# Mutating a minibinder against a Bacillales helix-turn-helix regulator

A tyrosine set among glutamates on one helix was the most distinctive residue of this site, on a helix-turn-helix transcriptional regulator from Bacillales. The binder was a 69-residue minibinder with two helices. All structures and binding effects described here came from prediction, and none from measurement.

Target sequence: MAQAKKVVEQAETRLTSKELQDAEDAYCSIENALDIIGGKWSFLILRELYEGPQRFNELRRRLHGISPKSLTDALRHLEANGVVERRVFATVPVTVEYSVTNKGHAFHAVLKAMKKWGKEWA

Starting binder: SSSSSSSSSSASKKVLKAFKKIKKSFKKLLKKFAEAADGGGIDDFYDAVQQLKKELRAAAKEIRKARAQ

Backbone model:
Amino acid sequence: MAQAKKVVEQAETRLTSKELQDAEDAYCSIENALDIIGGKWSFLILRELYEGPQRFNELRRRLHGISPKSLTDALRHLEANGVVERRVFATVPVTVEYSVTNKGHAFHAVLKAMKKWGKEWA
Amino acid sequence: SSSSSSSSSSASKKVLKAFKKIKKSFKKLLKKFAEAADGGGIDDFYDAVQQLKKELRAAAKEIRKARAQ
């Protein structure tokens, strides 16, 4: 009976308060990272922009099948996550250019690691 | 007291079940990412991302329940 009680008590403390907090923090951090590539086109847009800055219509031509609305929404999403920046030039008509930020370049290493792991171990 | 003990055991079991789902979904996401990076379909990767996000949210909810009692 004492061993059964001890096993039940260990089952009840299977996850300590610290382990629960650490898990919540880790999952929130992982979700934040996934939000960066959470849009359908986000990964493909980033892949193009890692090659250099591009204008909206250049991205549209390279991303077959994307609508102007979908591209606009995806770029806004990437901007909101701080991985892409939009630069506006005072030309006639206005010139808009998209490029990868320092945060976006740091995220590239995460994508490379994901690709490597998925090919070797998935 | 005693009901608290019973609740804690049930809540921990639900959190551990959520961890298993996340592990499986994360493995699938990494496989689909590698396929998409090699020119495969992006729809499967997108779906895997959405599924993992859903399961992370569900796990966080179960964790908050377990922490609150």
């Amino acid at each position: 009976m004492a061993q059964a009680k001890k096993v039940v008590e260990q089952a009840e403390t299977r996850l300590t308060s610290k382990e629960l907090q650490d898990a919540e923090d880790a999952y929130c951090s992982i979700e934040n990272a996934l939000d960066i590539i959470g849009g359908k086109w986000s990964f493909l847009i980033l892949r193009e922009l890692y090659e250099g800055p591009q204008r909206f219509n250049e991205l549209r031509r390279r991303l077959h099948g994307i609508s102007p609305k979908s591209l606009t929404d995806a770029l806004r999403h990437l901007e909101a996550n701080g991985v892409v920046e939009r630069r506006v030039f005072a030309t006639v008509p206005v010139t808009v250019e998209y490029s990868v930020t320092n945060k976006g370049h740091a995220f590239h290493a995460v994508l490379k690691a994901m690709k490597k792991w998925g090919k070797e171990w998935a | 007291s005693s009901s608290s003990s019973s609740s804690s055991s049930s809540a921990s079991k639900k959190v551990l079940k959520a961890f298993k789902k996340i592990k499986k979904s994360f493995k699938k996401l990494l496989k689909k990412f590698a396929e998409a990076a090699d020119g495969g379909g992006i729809d499967d990767f997108y779906d895997a991302v959405q599924q993992l996000k859903k399961e992370l949210r569900a796990a966080a909810k179960e964790i908050r329940k377990a922490r609150a009692q």

The starting binder could not be placed on the target with confidence. Each mutant was made from the best design so far and compared with it. Mutations always refer to the binder.

Mutant 1. D43H+L52K left predicted affinity about the same. The mutations removed an acid and a hydrophobic side chain from helix 2, but the binding mode stayed uncertain, so there were no contacts to interpret. The starting design was retained.

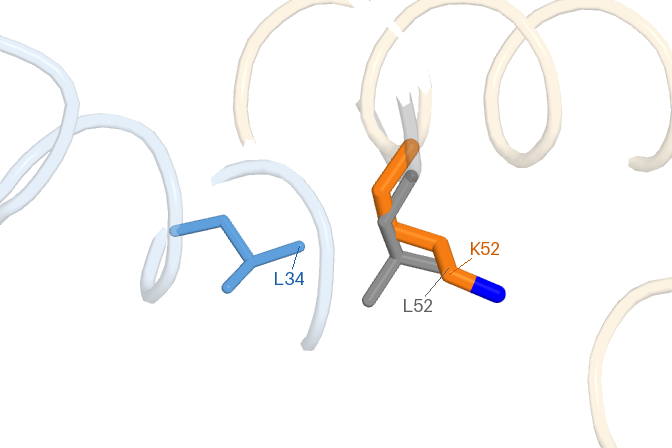
L52K near target L34, with the old side chain gray, the new one orange and target residues blue. These views use one predicted model apiece and draw its polar contacts as dashes; the text follows the consensus of the predictions, so the two can differ.

Mutant 2. S12N+F26M+A37F raised predicted affinity and became the best design so far. A defined complex emerged. Binder F37 lay against target F43, R47 and K115, with a backbone hydrogen bond to R47. Binder M26 met target I30, while N12 only grazed target R14 and L15. An aromatic ring suits a neighboring phenylalanine and the long stems of basic residues, but no single mutation could be credited.

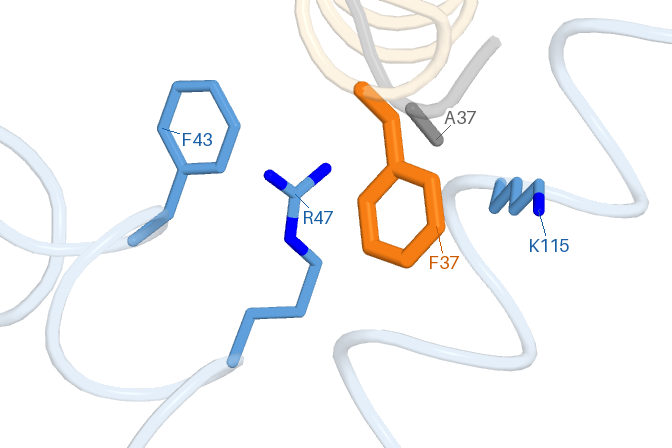
A37F with target F43, R47 and K115.

Mutant 3. L16F+F33W made little difference to predicted affinity and was not kept. Binder F16 rested on target T13 and L15, which leucine had only brushed. At position 33, tryptophan kept target F43 and L111 and reached I37, but gave up M114 and K115. The added bulk seemed mostly to trade contacts.

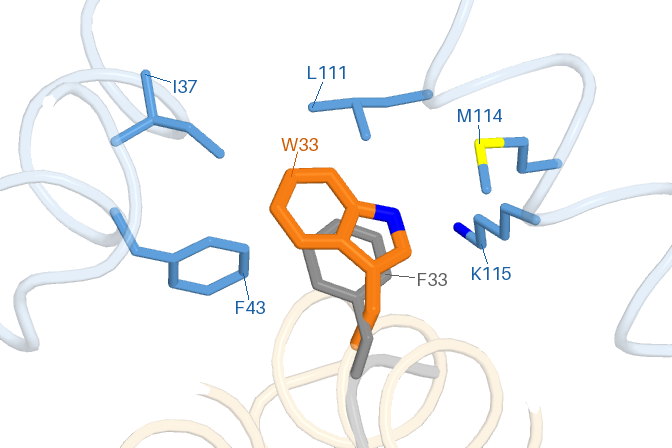
F33W with target I37, F43, L111, M114 and K115.

Mutant 4. With N12M+F37A+R67K, predicted affinity held level, so nothing was carried forward. Binder M12 packed against target R14, L15 and L20, and K67 preserved arginine's hydrogen bond to target Q21 and salt bridge to E24. Binder A37 lost the packing on target F43 and R47 but kept the backbone hydrogen bond. Either the ring was dispensable or methionine compensated.

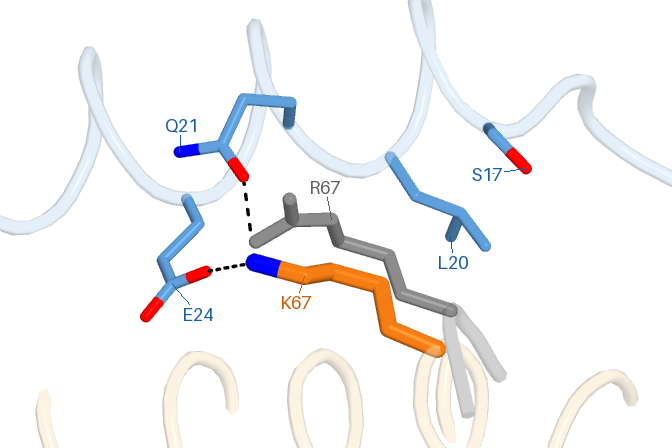
R67K with target S17, L20, Q21 and E24.

Mutant 5. Predicted affinity was lower for K27R+F45Q, which was dropped. Binder K27 had lain against target W117, whereas arginine merely skimmed A122. Binder F45 had packed on target I37 and F43, which glutamine hardly reached. A polar amide is a poor partner for that hydrophobic pair and was the likelier cause, though it was not tested alone.

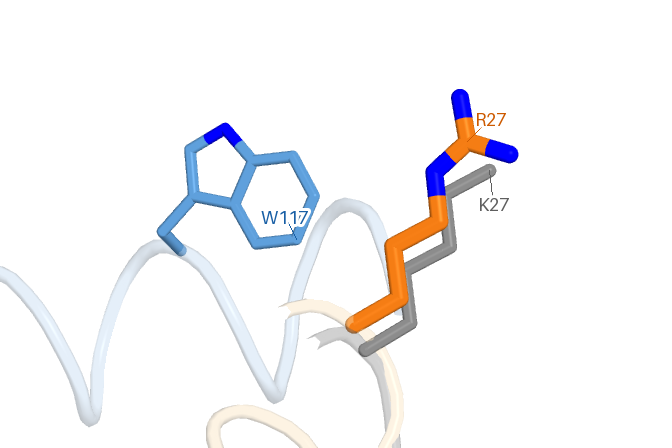
K27R with target W117.

Mutant 6. F33W+A59M lowered predicted affinity and was set aside. The complex could no longer be modelled reliably. Binder A59 had sat against target Y27, where methionine may have lacked room. Since F33W had been tolerated in mutant 3, suspicion fell on A59M, although the accompanying mutation differed.

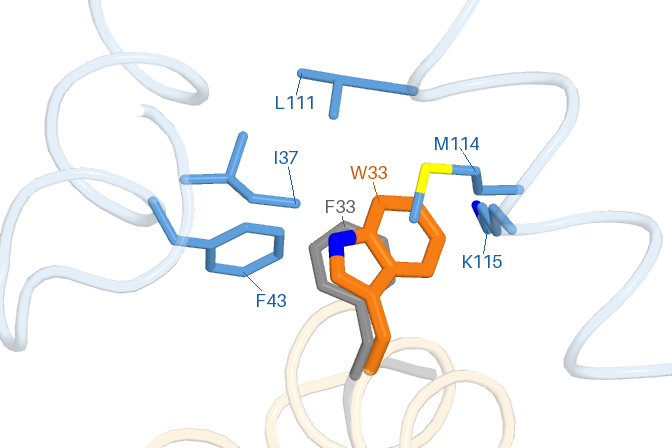
F33W with target I37, F43, L111, M114 and K115.

Mutant 7. K27I+L30V+F37Y gave roughly unchanged predicted affinity and was not adopted. Binder Y37 reproduced phenylalanine's contacts, and V30 still met target M114 and W117. Binder I27 made only glancing contact with that tryptophan, suggesting that close packing from position 27 was optional.

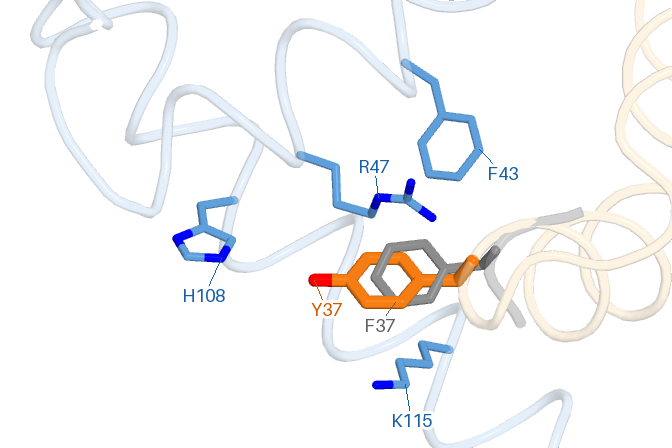
F37Y with target F43, R47, H108 and K115.

Mutant 8. Predicted affinity rose with S9D+A60R, and both mutations were carried forward. Binder S9 had no steady partner, but aspartate formed a salt bridge with target R14. Binder A60 had scarcely reached target E24, whereas arginine stretched along E24, Y27 and C28 and formed salt bridges with E24 and E31. Each mutation placed a charge beside its opposite, a plausible source of the gain.

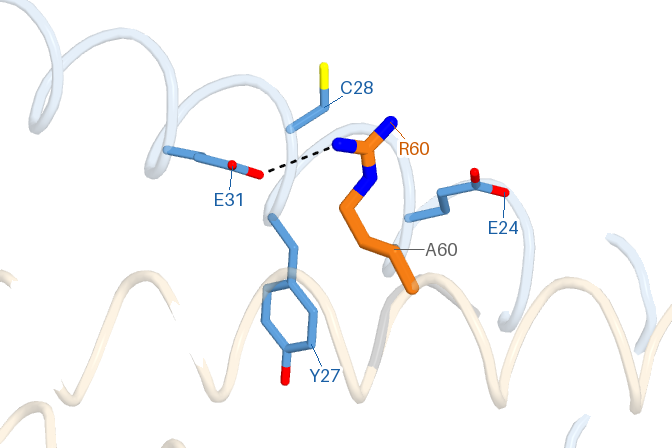
A60R with target E24, Y27, C28 and E31.

Mutant 9. I22Q+L30V had lower predicted affinity and was discarded. Binder Q22 stayed against target Y27 and added a hydrogen bond, while V30 kept target W117 but lost M114. Valine had been tolerated in mutant 7, so the cost may have come from partly burying a polar glutamine, or from valine fitting less well here.

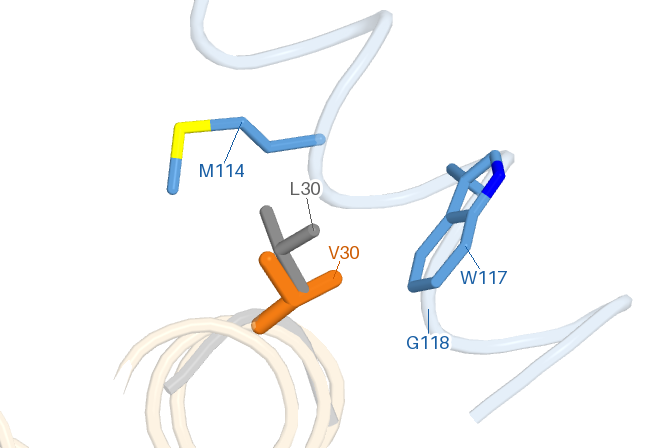
L30V with target M114, W117 and G118.

Mutant 10. Predicted affinity fell sharply with F45I+L56F, and neither was kept. Binder F45 had touched target F43, and L56 had nestled among target Y27, I30 and E31. Afterwards, no dependable binding mode remained. Both replacements were hydrophobic, so shape probably mattered: a ring may have crowded position 56, or isoleucine fitted poorly at 45.

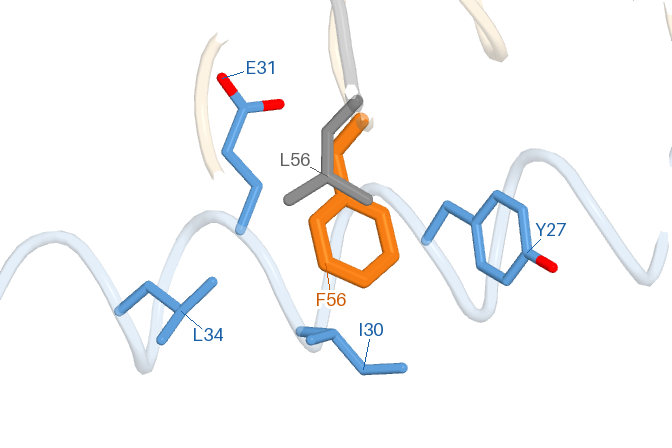
L56F with target Y27, I30, E31 and L34.

Mutant 11. F37D+I42W reduced predicted affinity and went no further. Binder D37 gained a salt bridge to target K115, and W42 met target F43 and L44 as isoleucine had. Nearby, binder F33 lost target L111 and A36 lost target F43. The new charge or bulk may have disturbed this hydrophobic patch, outweighing the salt bridge.

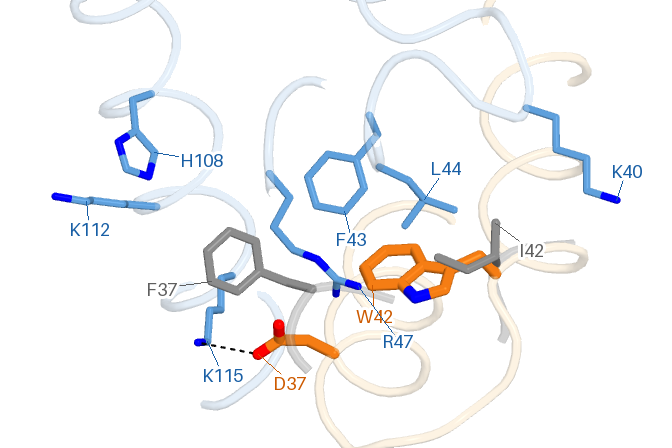
F37D+I42W with target K40, F43, L44, R47 and K115.

Mutant 12. D9L+F33S was also lower in predicted affinity and was dropped. Leucine at binder position 9 forfeited the salt bridge to target R14. Binder S33 packed on target M114 and hydrogen-bonded to its backbone, but lost F43, L111 and K115. Either loss could have accounted for the decline.

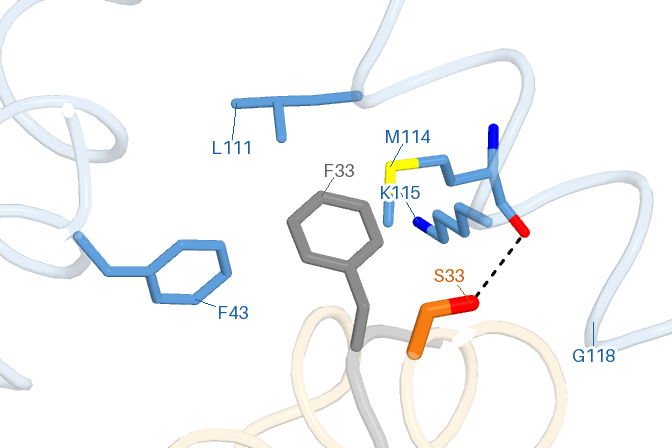
F33S with target F43, L111, M114 and K115.

Mutant 13. M26L+R57K+R60A brought a large drop in predicted affinity and was rejected. Binder L26 lost target I30, and K57 still touched target E31 but without a salt bridge. Binder A60 gave up all of arginine's contacts. Stripping the charge pairs from target E24 and E31 at these positions was the likeliest explanation, in keeping with mutant 8.

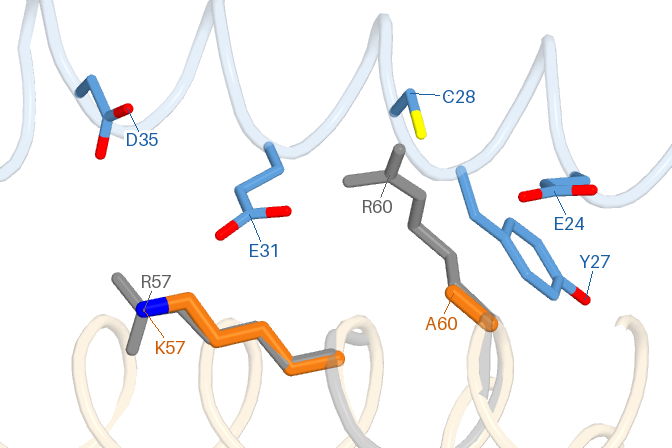
R57K+R60A with target E24, Y27, C28 and E31.

Mutant 14. F19M+Y46H gave higher predicted affinity and became the best design so far. Binder M19 kept target Y27 but no longer packed on L15 or A23. Binder H46 exchanged tyrosine's packing on target G38, G39 and K40 for a hydrogen bond to the G38 backbone. Glycine leaves backbone accessible to a polar side chain, which may have helped, though the mutations were not separated.

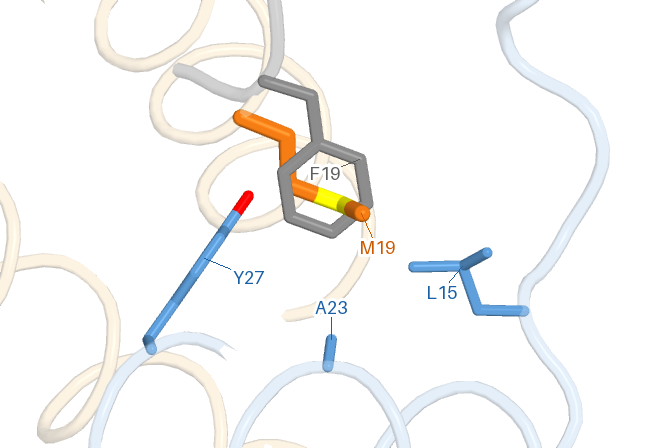
F19M with target L15, A23 and Y27.

Mutant 15. For N12D+L56E, predicted affinity was far lower, and both were discarded. The binder's placement became uncertain. Its N12 had hydrogen-bonded to the backbone of target L15, and aspartate lacks that amide donor. Binder E56 would have put an acid beside target I30 and the like-charged E31. Together with mutant 10, this suggested that position 56 needed leucine's size and nonpolar character.

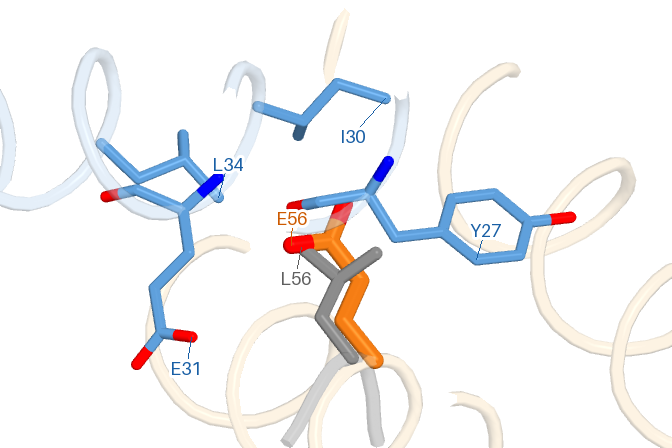
L56E with target Y27, I30, E31 and L34.

Mutant 16. L30F+F33T increased predicted affinity and was carried forward. Binder F30 offered a broader face to leucine's former partners, target M114 and W117. The smaller T33 kept target M114 and K115 but released F43 and L111. Binder F37 picked up target L111, and L29 reached target M114. Moving the ring one helical turn may have improved the fit, and the result suggested that position 33 need not be aromatic.

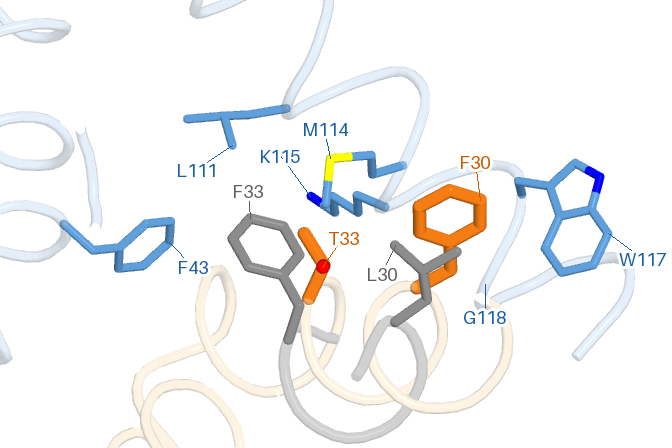
L30F+F33T with target F43, L111, M114, K115 and W117.

Mutant 17. S8L+K27A+R67K scarcely changed predicted affinity and was not kept. Binder L8 lost serine's hydrogen bond to target R14, A27 still touched target W117, and K67 retained the polar bonds to target Q21 and E24. Binder R60 lost its salt bridge to target E24 without evident cost. All three mutated positions appeared tolerant.

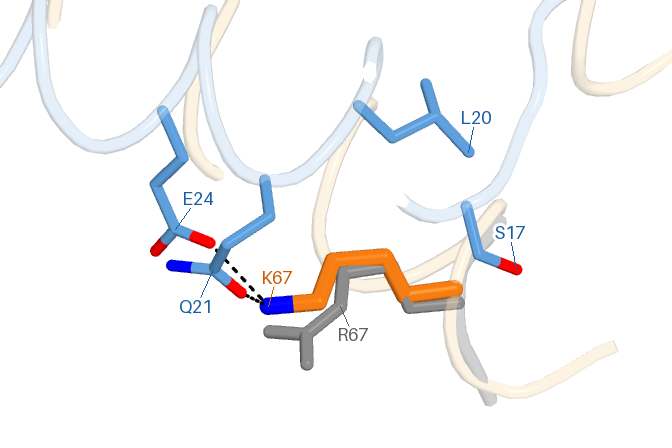
R67K with target S17, L20, Q21 and E24.

The best design overall was mutant 16, with a confidently modelled interface and far higher predicted affinity than the start. It carried S9D+S12N+F19M+F26M+L30F+F33T+A37F+Y46H+A60R.

Final binder: SSSSSSSSDSANKKVLKAMKKIKKSMKKLFKKTAEAFDGGGIDDFHDAVQQLKKELRAARKEIRKARAQ

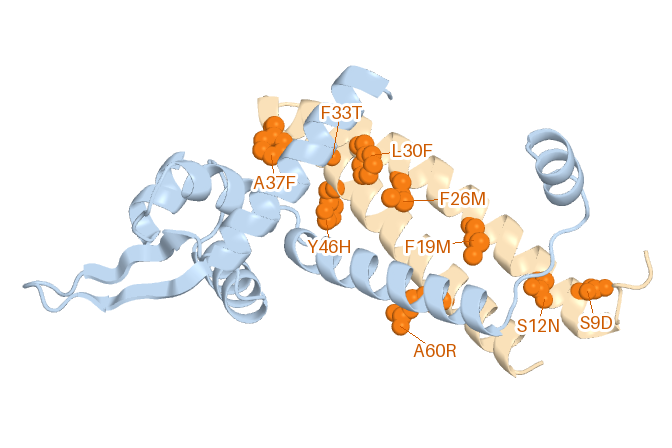
The final complex, with the target pale blue, the binder pale orange and side chains that differ from the start as orange spheres.

For this target, the predictions favored nonpolar packing around Y27, supplied by binder M19, I22, L56, A59 and I63. They favored basic residues facing the target's acidic helix: binder R57 and R60 toward E31, and R60, R64 and either arginine or lysine at 67 toward E24.

Along helix 1, they favored an acid at binder position 9 for target R14, and phenylalanine at 30 with threonine at 33 for the surface around target M114 and W117. Binder F37, I42 and F45 covered target F43, although 37 also accepted tyrosine or alanine. Histidine at binder position 46 suited the backbone of target G38.

The predictions disfavored mutants that replaced binder L56 or F45, enlarged A59, stripped the arginines at 57 and 60, or put glutamine at 22 or aspartate at 37. Because mutations always came in combination, these preferences remained inferences about individual positions.